Engineer: This site on an ArsC family reductase is rich in lysine and arginine, mixed with acidic and small polar residues across helices and loops. A binder has to replace the water around those groups with suitable partners. How does an antibody Fv manage that?

The target is: MPSVTLYSIPNCDTMKKARAWLAEHPLDVVFHDYKKQGVSPELIQGWLALGATLDTLLNRKGTTWRKLDDASRAQAEQPDGAVALMVAQPSLIKRPVLVCDGQVLVGFSDASYQAFFAGRL

The starting Fv is: VH: EVQLVQSGAEVKKPGASVKVSCKASGYIDTDAATHWVRQAPGQGLEWIGGILPAIDFRFYRRKFQGRVTMTADTSTSTVYMELSSLRSEDTAVYYCARKSDDYELWFLYWGQGTLVTVSS VL: DVQVTQSPSSLSASVGDRVTITCRSSQSLLDPFGDNALSWYLHKPGKAPQLLIYEASNRASGVPDRFSGSGSGTDFTLTISSLQPEDFATYYCQQYYEDPYTFGQGTKVEIK

In silico complex, binder last:
């Protein structure tokens, strides 16, 4: 049974989608609640090492992004600045972040989960 | 900009069902969750549950389990809430509500409300 | 279930008064990032509820500066620094720390 780590906070609607999808499949899901355990630069850099990109991780559409001043948004154009911003304001991170077999998937769609798990049973 | 428009007021007898619609307009993610909240006369706000149309998933507060059904028509950006086996204590204004996106946690957009009156 | 309880249930005040409403949670709403899963809404009869404050202290877009939120953990406060005639309404706190989402019983603010 493949082991999946799901990084998120517990009650956002995207997380409800992901949990519902995963519960219907034979997967061993470990939840990393970063509301309780925190987010470090090392955690984000680990996701990047597994293939995530800053563009996929950073939520530029929500209220938190829109409330930032121009200097803060400009900071996110640089890799180190984007990581620092997400550590300071984790609500900017698209959730959940799924890690399985040394690969990473950011956010949820039915299509992306279907494609990701197609060869993994 | 973003508007949630609900169907009109309903008067029902005890034991009947009511189906309230909530249509989104403006720039909004058609697959995002829609939540429902009600307010009975003289009472506070009460969360009922919601629907995630993208995966056809529903989540209801335990008190409403078995009496509430939510459906969606994503082609028209419309969500429906049906409450069955109506009782007088179900008399309330029913609101649909949505977050800015599925990553945020607070309700930014609200429908105008639908009064449902249950009387014999 | 997490319960949130408001105080007072109602109050009367004059235009220009400072109004304070409290919200107490049955468990901590604080996460490891220093964010509190608590919002405040304004609700007038016949109107949709309106978001005032999210994450305990952040004003929603378009909300006047006279509204402010404070507190952390289990004890939260909404303050209206100078009450205006349009502020006659019922105010609700809401927790979104975990399902089911729950609202306080409401605080009705009456002018005069």
């Amino acid at each position: 049974m493949p082991s999946v780590t799901l990084y998120s906070i517990p009650n956002c609607d995207t997380m409800k989608k992901a949990r519902a999808w995963l519960a219907e499949h034979p997967l061993d899901v470990v939840f990393h609640d970063y509301k309780k355990q925190g987010v470090s630069p090392e955690l984000i850099q680990g996701w990047l090492a597994l293939g995530a990109t800053l563009d996929t991780l950073l939520n530029r559409k929500g209220t938190t992004w829109r409330k930032l001043d121009d200097a803060s948004r400009a900071q996110a154009e640089q890799p180190d600045g984007a990581v620092a911003l997400m550590v300071a304001q984790p609500s900017l991170i698209k959730r959940p972040v799924l890690v399985c077999d040394g690969q990473v998937l950011v956010g949820f769609s039915d299509a992306s989960y279907q494609a990701f798990f197609a060869g993994r049973l | 900009e973003v508007q949630l428009v609900q169907s009109g007021a309903e008067v029902k007898k005890p034991g009947a069902s009511v189906k309230v619609s909530c249509k989104a307009s403006g720039y909004i993610d058609t697959d995002a969750a829609t939540h429902w909240v009600r307010q009975a006369p003289g009472q506070g706000l009460e969360w009922i549950g919601g629907i995630l149309p993208a995966i056809d998933f529903r989540f209801y507060r335990r008190k409403f389990q078995g009496r509430v059904t939510m459906t969606a028509d994503t082609s028209t950006s419309t969500v429906y809430m049906e409450l069955s086996s109506l009782r007088s204590e179900d008399t309330a204004v029913y609101y649909c509500a949505r977050k800015s996106d599925d990553y945020e946690l607070w309700f930014l957009y609200w429908g105008q409300g639908t009064l449902v009156t249950v009387s014999s | 279930d997490v319960q949130v309880t408001q105080s007072p249930s109602s109050l009367s005040a004059s235009v220009g008064d400072r109004v304070t409403i409290t919200c107490r949670s049955s468990q901590s709403l604080l996460d490891p990032f220093g964010d509190n899963a608590l919002s405040w809404y304004l609700h007038k009869p016949g109107k949709a509820p309106q978001l005032l404050i999210y994450e305990a202290s952040n004003r929603a877009s378009g909300v006047p500066d006279r509204f402010s939120g404070s507190g952390s953990g289990t004890d939260f406060t909404l303050t209206i620094s100078s009450l205006q005639p349009e502020d006659f309404a019922t105010y609700y706190c809401q927790q979104y720390y975990e399902d089911p989402y729950t609202f306080g019983q409401g605080t009705k603010v009456e002018i005069k």

Analyst: Everything said here about structures and binding comes from computed predictions, with nothing measured. HC and LC mark the binder's heavy and light chains, and residues without either label belong to the target. Numbering runs sequentially along each chain.

Engineer: What happens with LC Phe33→Ile?

Analyst: The phenylalanine, in CDR-L1, rests against target Tyr34, Lys35, Gly38, Val39 and Pro90. Predicted affinity falls with isoleucine, so the starting design remains the baseline. The mutant cannot be placed reliably on the target, which makes the need for a broad ring only a guess.

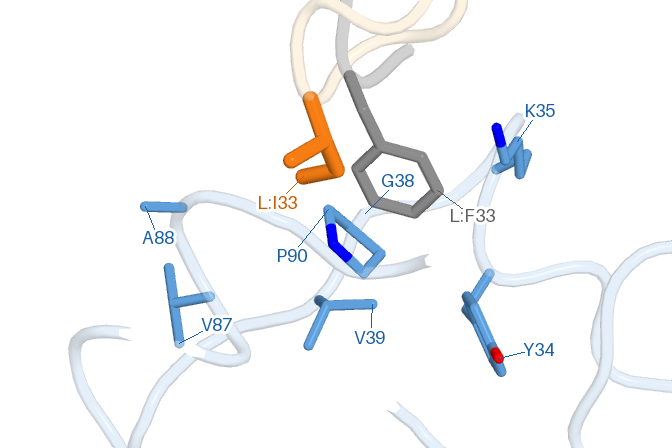
LC Phe33→Ile near target Tyr34, Lys35 and Pro90, with the old side chain gray, the new one orange and target residues blue. Throughout, dashed lines are the polar contacts of just the one model drawn; the text goes by what most predictions agree on, which may be fewer bonds.

Engineer: And HC Tyr27→Asp, in CDR-H1?

Analyst: That tyrosine has no consistent contact with the target. Computed binding stays about level, and the edit is dropped. The aspartate finds no steady partner either, and a new hydrogen bond elsewhere, from LC Asp35 to target Ser91, brings no evident benefit.

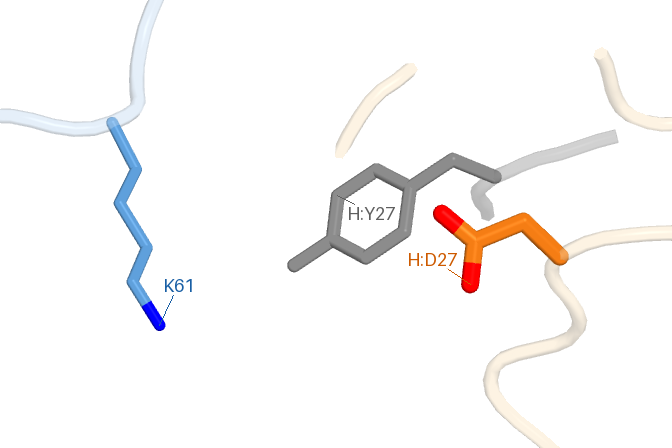
HC Tyr27→Asp, shown with target Lys61.

Engineer: How about HC Tyr103→Arg?

Analyst: This CDR-H3 tyrosine lies against target Thr14, Lys94 and Arg95, with a backbone hydrogen bond to Arg95. By the model, the mutant is about as likely to bind, so tyrosine stays. The binder shifts, bringing the arginine onto Ile9 and near the like charges of Lys35 and Lys36. HC Glu104 gains contact with Cys12 while HC Asp102 lets go of Asp13, so gains and losses may cancel in a different arrangement.

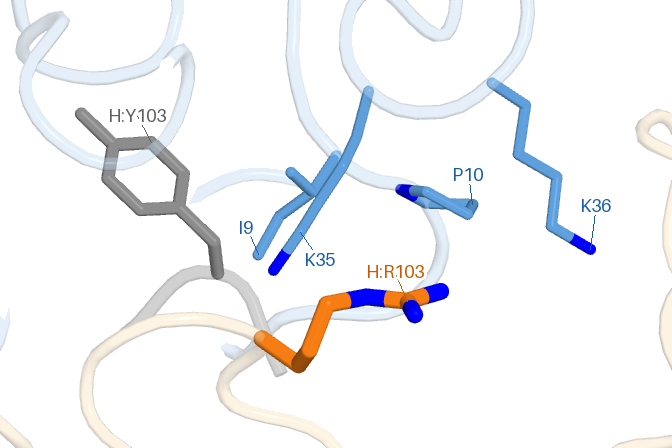
HC Tyr103→Arg near target Ile9, Lys35 and Lys36, with the old binder laid onto the new pose.

Engineer: What does LC Pro32→Ser do?

Analyst: The proline sits in CDR-L1, touching target Lys35 and Lys36. Predicted affinity rises sharply, and this mutant becomes the baseline. Serine hydrogen-bonds to the backbone of Tyr34, Lys35 and Gly38, adds a backbone-to-backbone bond with Lys35 and still touches Lys36. Proline has neither a hydroxyl nor a backbone NH, so serine probably satisfies polar groups that it cannot, outweighing LC Phe33's lost contact with Gly38.

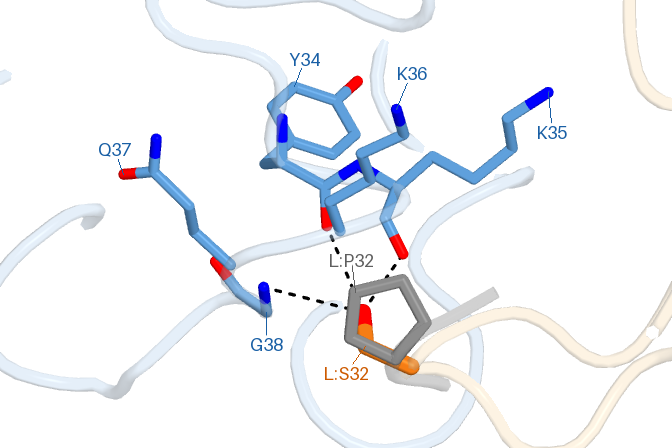
LC Pro32→Ser beside target Tyr34, Lys35, Lys36 and Gly38.

Engineer: Then LC Ser32→His, at the same position?

Analyst: That replaces the hydroxyl bonded to the target loop's backbone. The edit is predicted to weaken binding, and serine stays. Histidine keeps the backbone-to-backbone bond with Lys35 and leans on Lys36, Gln37 and Gly38, but the side-chain hydrogen bonds vanish. Extra packing seems a poor substitute for them.

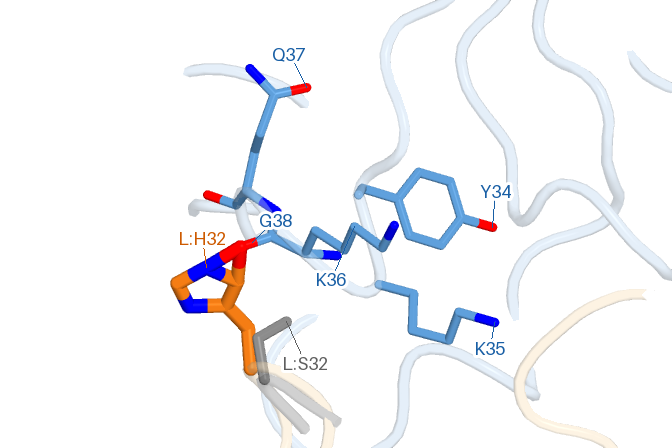
LC Ser32→His with target Lys35, Lys36, Gln37 and Gly38.

Engineer: What about HC Ser100→Glu?

Analyst: This CDR-H3 serine only grazes target Thr63. Computed binding goes up, so the edit joins LC Ser32 in the baseline. Glutamate forms a salt bridge with Arg66, and HC Asp102 settles against Lys17. The longer, acidic side chain likely helps by reaching a charge beyond serine's range.

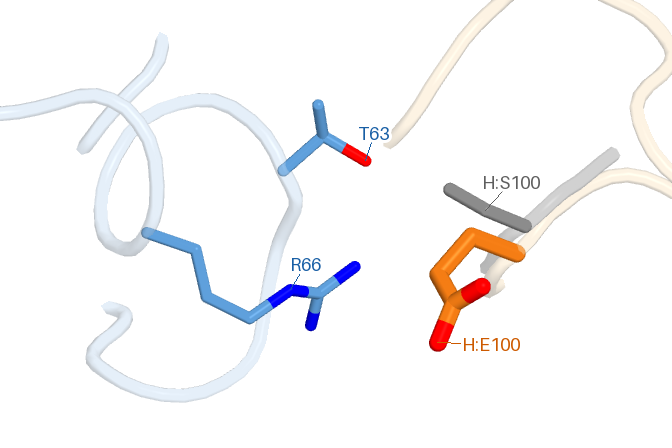
HC Ser100→Glu with target Thr63 and Arg66.

Engineer: How does LC Ser32→Asp fare?

Analyst: The serine still holds the backbone of target Tyr34, Lys35 and Gly38. With aspartate, the design is far less likely to bind, by the model, and the baseline stands. The main-chain bond to Lys35 and the contact with Lys36 survive, but the side-chain bonds do not. A carboxylate cannot donate hydrogen bonds and may repel backbone carbonyls, despite the neighboring lysines.

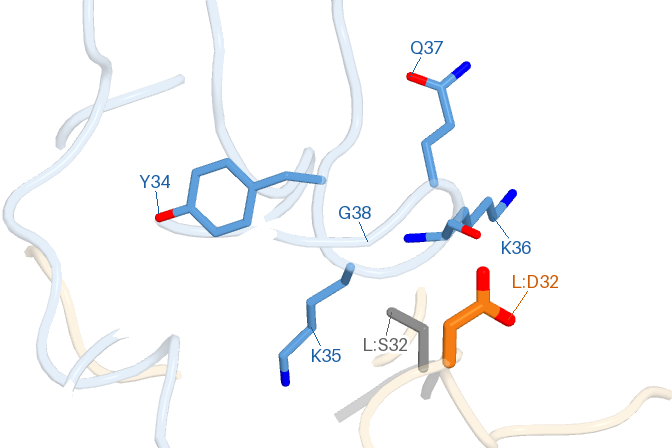
LC Ser32→Asp beside target Tyr34, Lys35, Lys36 and Gly38.

Engineer: And LC Tyr97→Glu, in CDR-L3?

Analyst: In the baseline, the tyrosine touches target Lys36 and makes a backbone hydrogen bond to Asn11. Predicted affinity hardly moves, so the edit is left out. Glutamate trades those contacts for a salt bridge with Lys35, while Asn11 gains a bond from LC Asp99 and loses contact with HC Leu105. It looks like an even exchange.

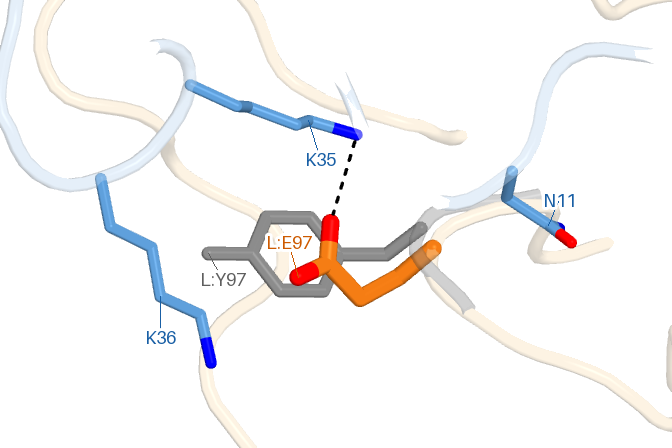
LC Tyr97→Glu with target Asn11, Lys35 and Lys36.

Engineer: What follows from HC Glu104→Tyr?

Analyst: This CDR-H3 glutamate hydrogen-bonds to both the backbone and the side chain of target Thr63. Computed binding goes down, and glutamate is retained. Tyrosine merely brushes Thr64 and Ser91, the binder moves, and contacts around Asp13 rearrange. The carboxylate probably provides a two-point grip that a bulky phenol cannot copy.

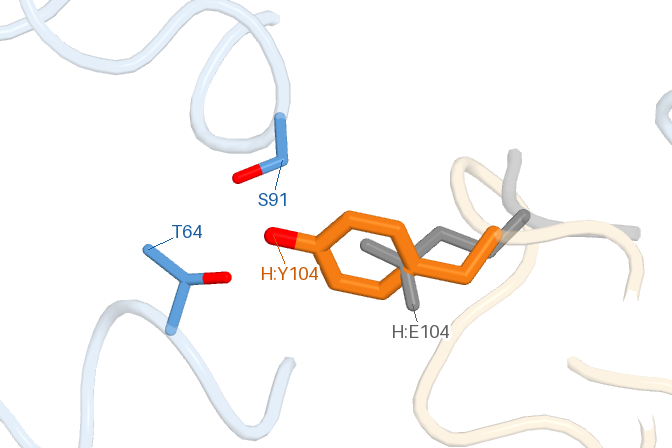
HC Glu104→Tyr near target Thr64 and Ser91, with the old binder laid onto the new pose.

Engineer: What about HC Phe59→Trp?

Analyst: The phenylalanine, in CDR-H2, rests on target Lys16. The edit is predicted to weaken binding greatly and is discarded. Tryptophan touches both Asp13 and Lys16, but HC Leu52 loses Lys16 and HC Asp102 loses its hydrogen bonds to Thr14. The larger ring may disturb the fit along this helix.

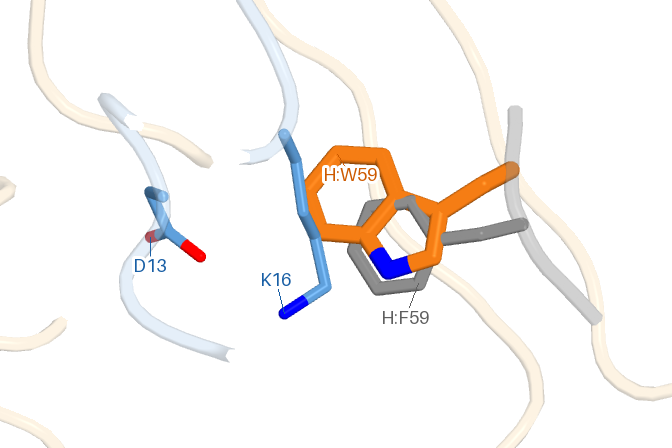
HC Phe59→Trp with target Asp13 and Lys16.

Engineer: And HC Leu105→Pro?

Analyst: This CDR-H3 leucine nestles against target Ile9, Asn11 and Cys12. Predicted affinity falls steeply, leaving the baseline unchanged. Proline scarcely reaches Asn11, and HC Asp102 loses its hold on Thr14. The short ring probably both vacates the patch and constrains the binder's loop.

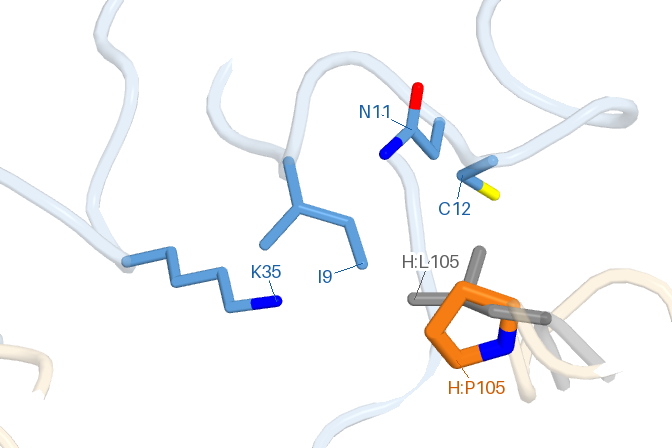
HC Leu105→Pro beside target Ile9, Asn11 and Cys12.

Engineer: What does HC Phe57→Ser do?

Analyst: That CDR-H2 ring lies against target Ala20. The mutant is far more likely to bind, by the model, and becomes the baseline, keeping LC Ser32 and HC Glu100. Serine hardly touches Ala20. Elsewhere, LC Tyr101 gains a hydrogen bond to Lys16, although HC Lys99 nears that same positive charge and LC Tyr97 loses its bond to Asn11. Removing bulk may let the interface settle, but the contacts do not fully explain so large a gain.

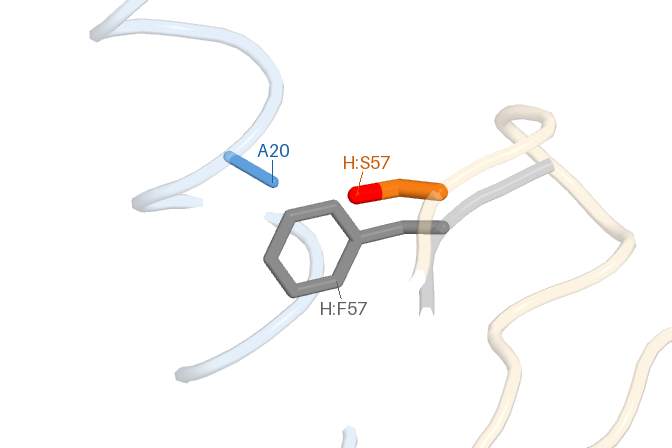
HC Phe57→Ser with target Ala20.

Engineer: How about HC Tyr103→Phe?

Analyst: The tyrosine still contacts target Thr14, Lys94 and Arg95. Computed binding goes down sharply, so it stays. Phenylalanine keeps the same contacts, including the backbone bond to Arg95, while LC Tyr101 loses its bond to Lys16. The hydroxyl may matter in this pose, but the local contacts do not show why.

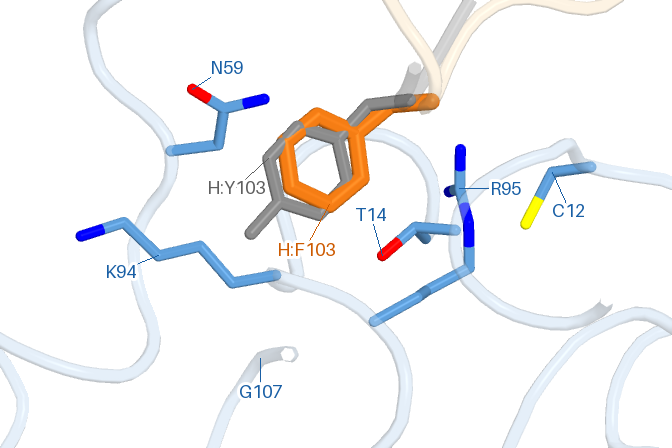
HC Tyr103→Phe among target Thr14, Asn59, Lys94 and Arg95.

Engineer: And HC Leu105→Phe?

Analyst: Leucine covers target Ile9, Asn11 and Cys12, as before. By the model, this mutant is less likely to bind, and it is set aside. Phenylalanine touches the same residues, but HC Asp102 no longer packs against Lys17. Taken with proline, this suggests that the patch selects for shape as well as hydrophobicity.

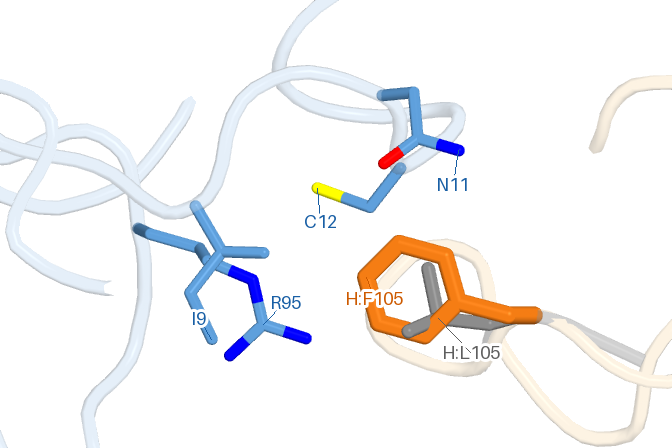
HC Leu105→Phe with target Ile9, Asn11, Cys12 and Arg95.

Engineer: What happens with HC Ala54→Asp?

Analyst: This CDR-H2 alanine makes only glancing contact with target Lys17 and Asp110. Predicted affinity is essentially unchanged, and alanine remains. Aspartate forms a salt bridge with Lys17, which also gains a bond from the backbone of HC Asp31. However, HC Asp102 loses its packing against Lys17 and a hydrogen bond to Thr14, plausibly offsetting the gain.

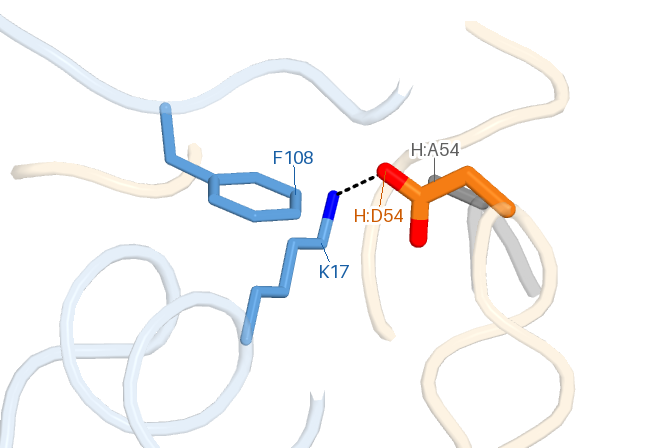
HC Ala54→Asp near target Lys17 and Phe108.

Engineer: How does HC Tyr103→Lys compare?

Analyst: It replaces the ring that meets target Thr14, Lys94 and Arg95. The edit is predicted to weaken binding severely and is not kept. Lysine only skims Ser91 and Arg95, HC Glu100 loses its salt bridge to Arg66, and HC Asp102 loses its backbone bond with Asp13. Charge alone is an unlikely explanation, since arginine is tolerated, albeit in a shifted pose and an earlier baseline. Lysine apparently gives up the ring's packing without finding a replacement.

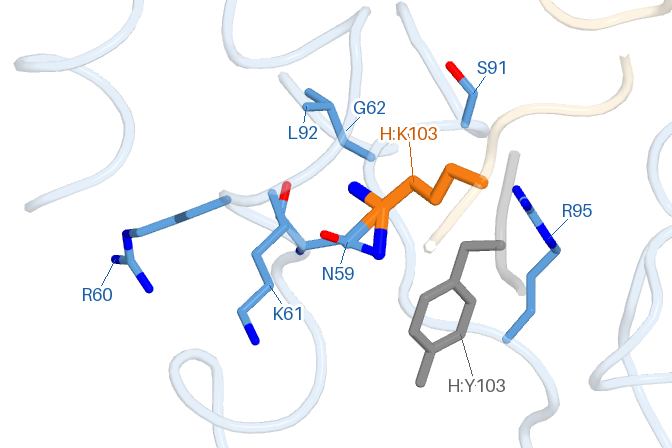
HC Tyr103→Lys with target Asn59, Ser91 and Arg95.

Engineer: What about HC Ile55→Arg?

Analyst: The isoleucine, in CDR-H2, sits against target Lys17, Ala20 and Phe108. Predicted affinity falls, so the baseline holds. Arginine lies against Trp21 and Phe108 and forms salt bridges with Glu24 and Asp110. HC Asp31 also engages Lys17, while LC Tyr101 loses its bond to Lys16. The new ion pairs may not repay the cost of shedding water and losing isoleucine's compact fit.

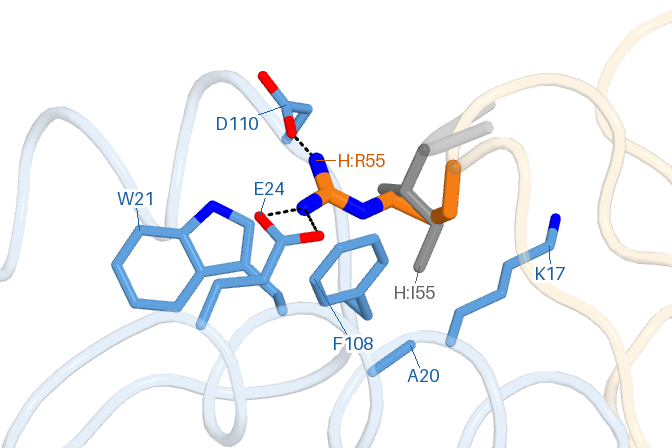
HC Ile55→Arg among target Lys17, Trp21, Glu24, Phe108 and Asp110.

Engineer: Which design comes out best overall?

Analyst: It is LC Pro32→Ser/HC Ser100→Glu/HC Phe57→Ser. Its predicted affinity is far above that of the start, and its interface is modelled with confidence.

Its sequence is: VH: EVQLVQSGAEVKKPGASVKVSCKASGYIDTDAATHWVRQAPGQGLEWIGGILPAIDSRFYRRKFQGRVTMTADTSTSTVYMELSSLRSEDTAVYYCARKEDDYELWFLYWGQGTLVTVSS VL: DVQVTQSPSSLSASVGDRVTITCRSSQSLLDSFGDNALSWYLHKPGKAPQLLIYEASNRASGVPDRFSGSGSGTDFTLTISSLQPEDFATYYCQQYYEDPYTFGQGTKVEIK

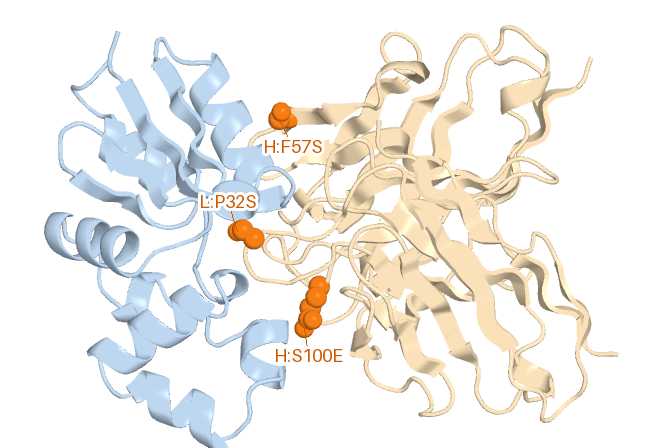
The whole final complex, with the target pale blue, the binder pale orange and the side chains that differ from the start as orange spheres.

Engineer: So what does this target want from a binder?

Analyst: The predictions favor a CDR-H3 that combines well-placed acids with close packing. HC Glu100 pairs with target Arg66, HC Glu104 grips Thr63, and HC Asp102 holds the backbone of Asp13 and Thr14 while pairing with Lys17. HC Tyr103 lies against Thr14, Lys94 and Arg95, and HC Leu105 fits Ile9, Asn11 and Cys12.

Around that core, they favor a small hydrogen-bond donor, LC Ser32, facing the target backbone between Tyr34 and Gly38, with aromatic LC Phe33 beside it. In CDR-H2 they prefer compact, hydrophobic HC Ile55, small HC Ser57 and the single ring of HC Phe59.

They argue against losing the hydroxyl of LC Ser32, enlarging HC Phe59, reshaping HC Leu105, or replacing HC Tyr103 with phenylalanine or lysine. Even on this charged surface, an added salt bridge brings no predicted gain in the mutants where it displaces existing contacts.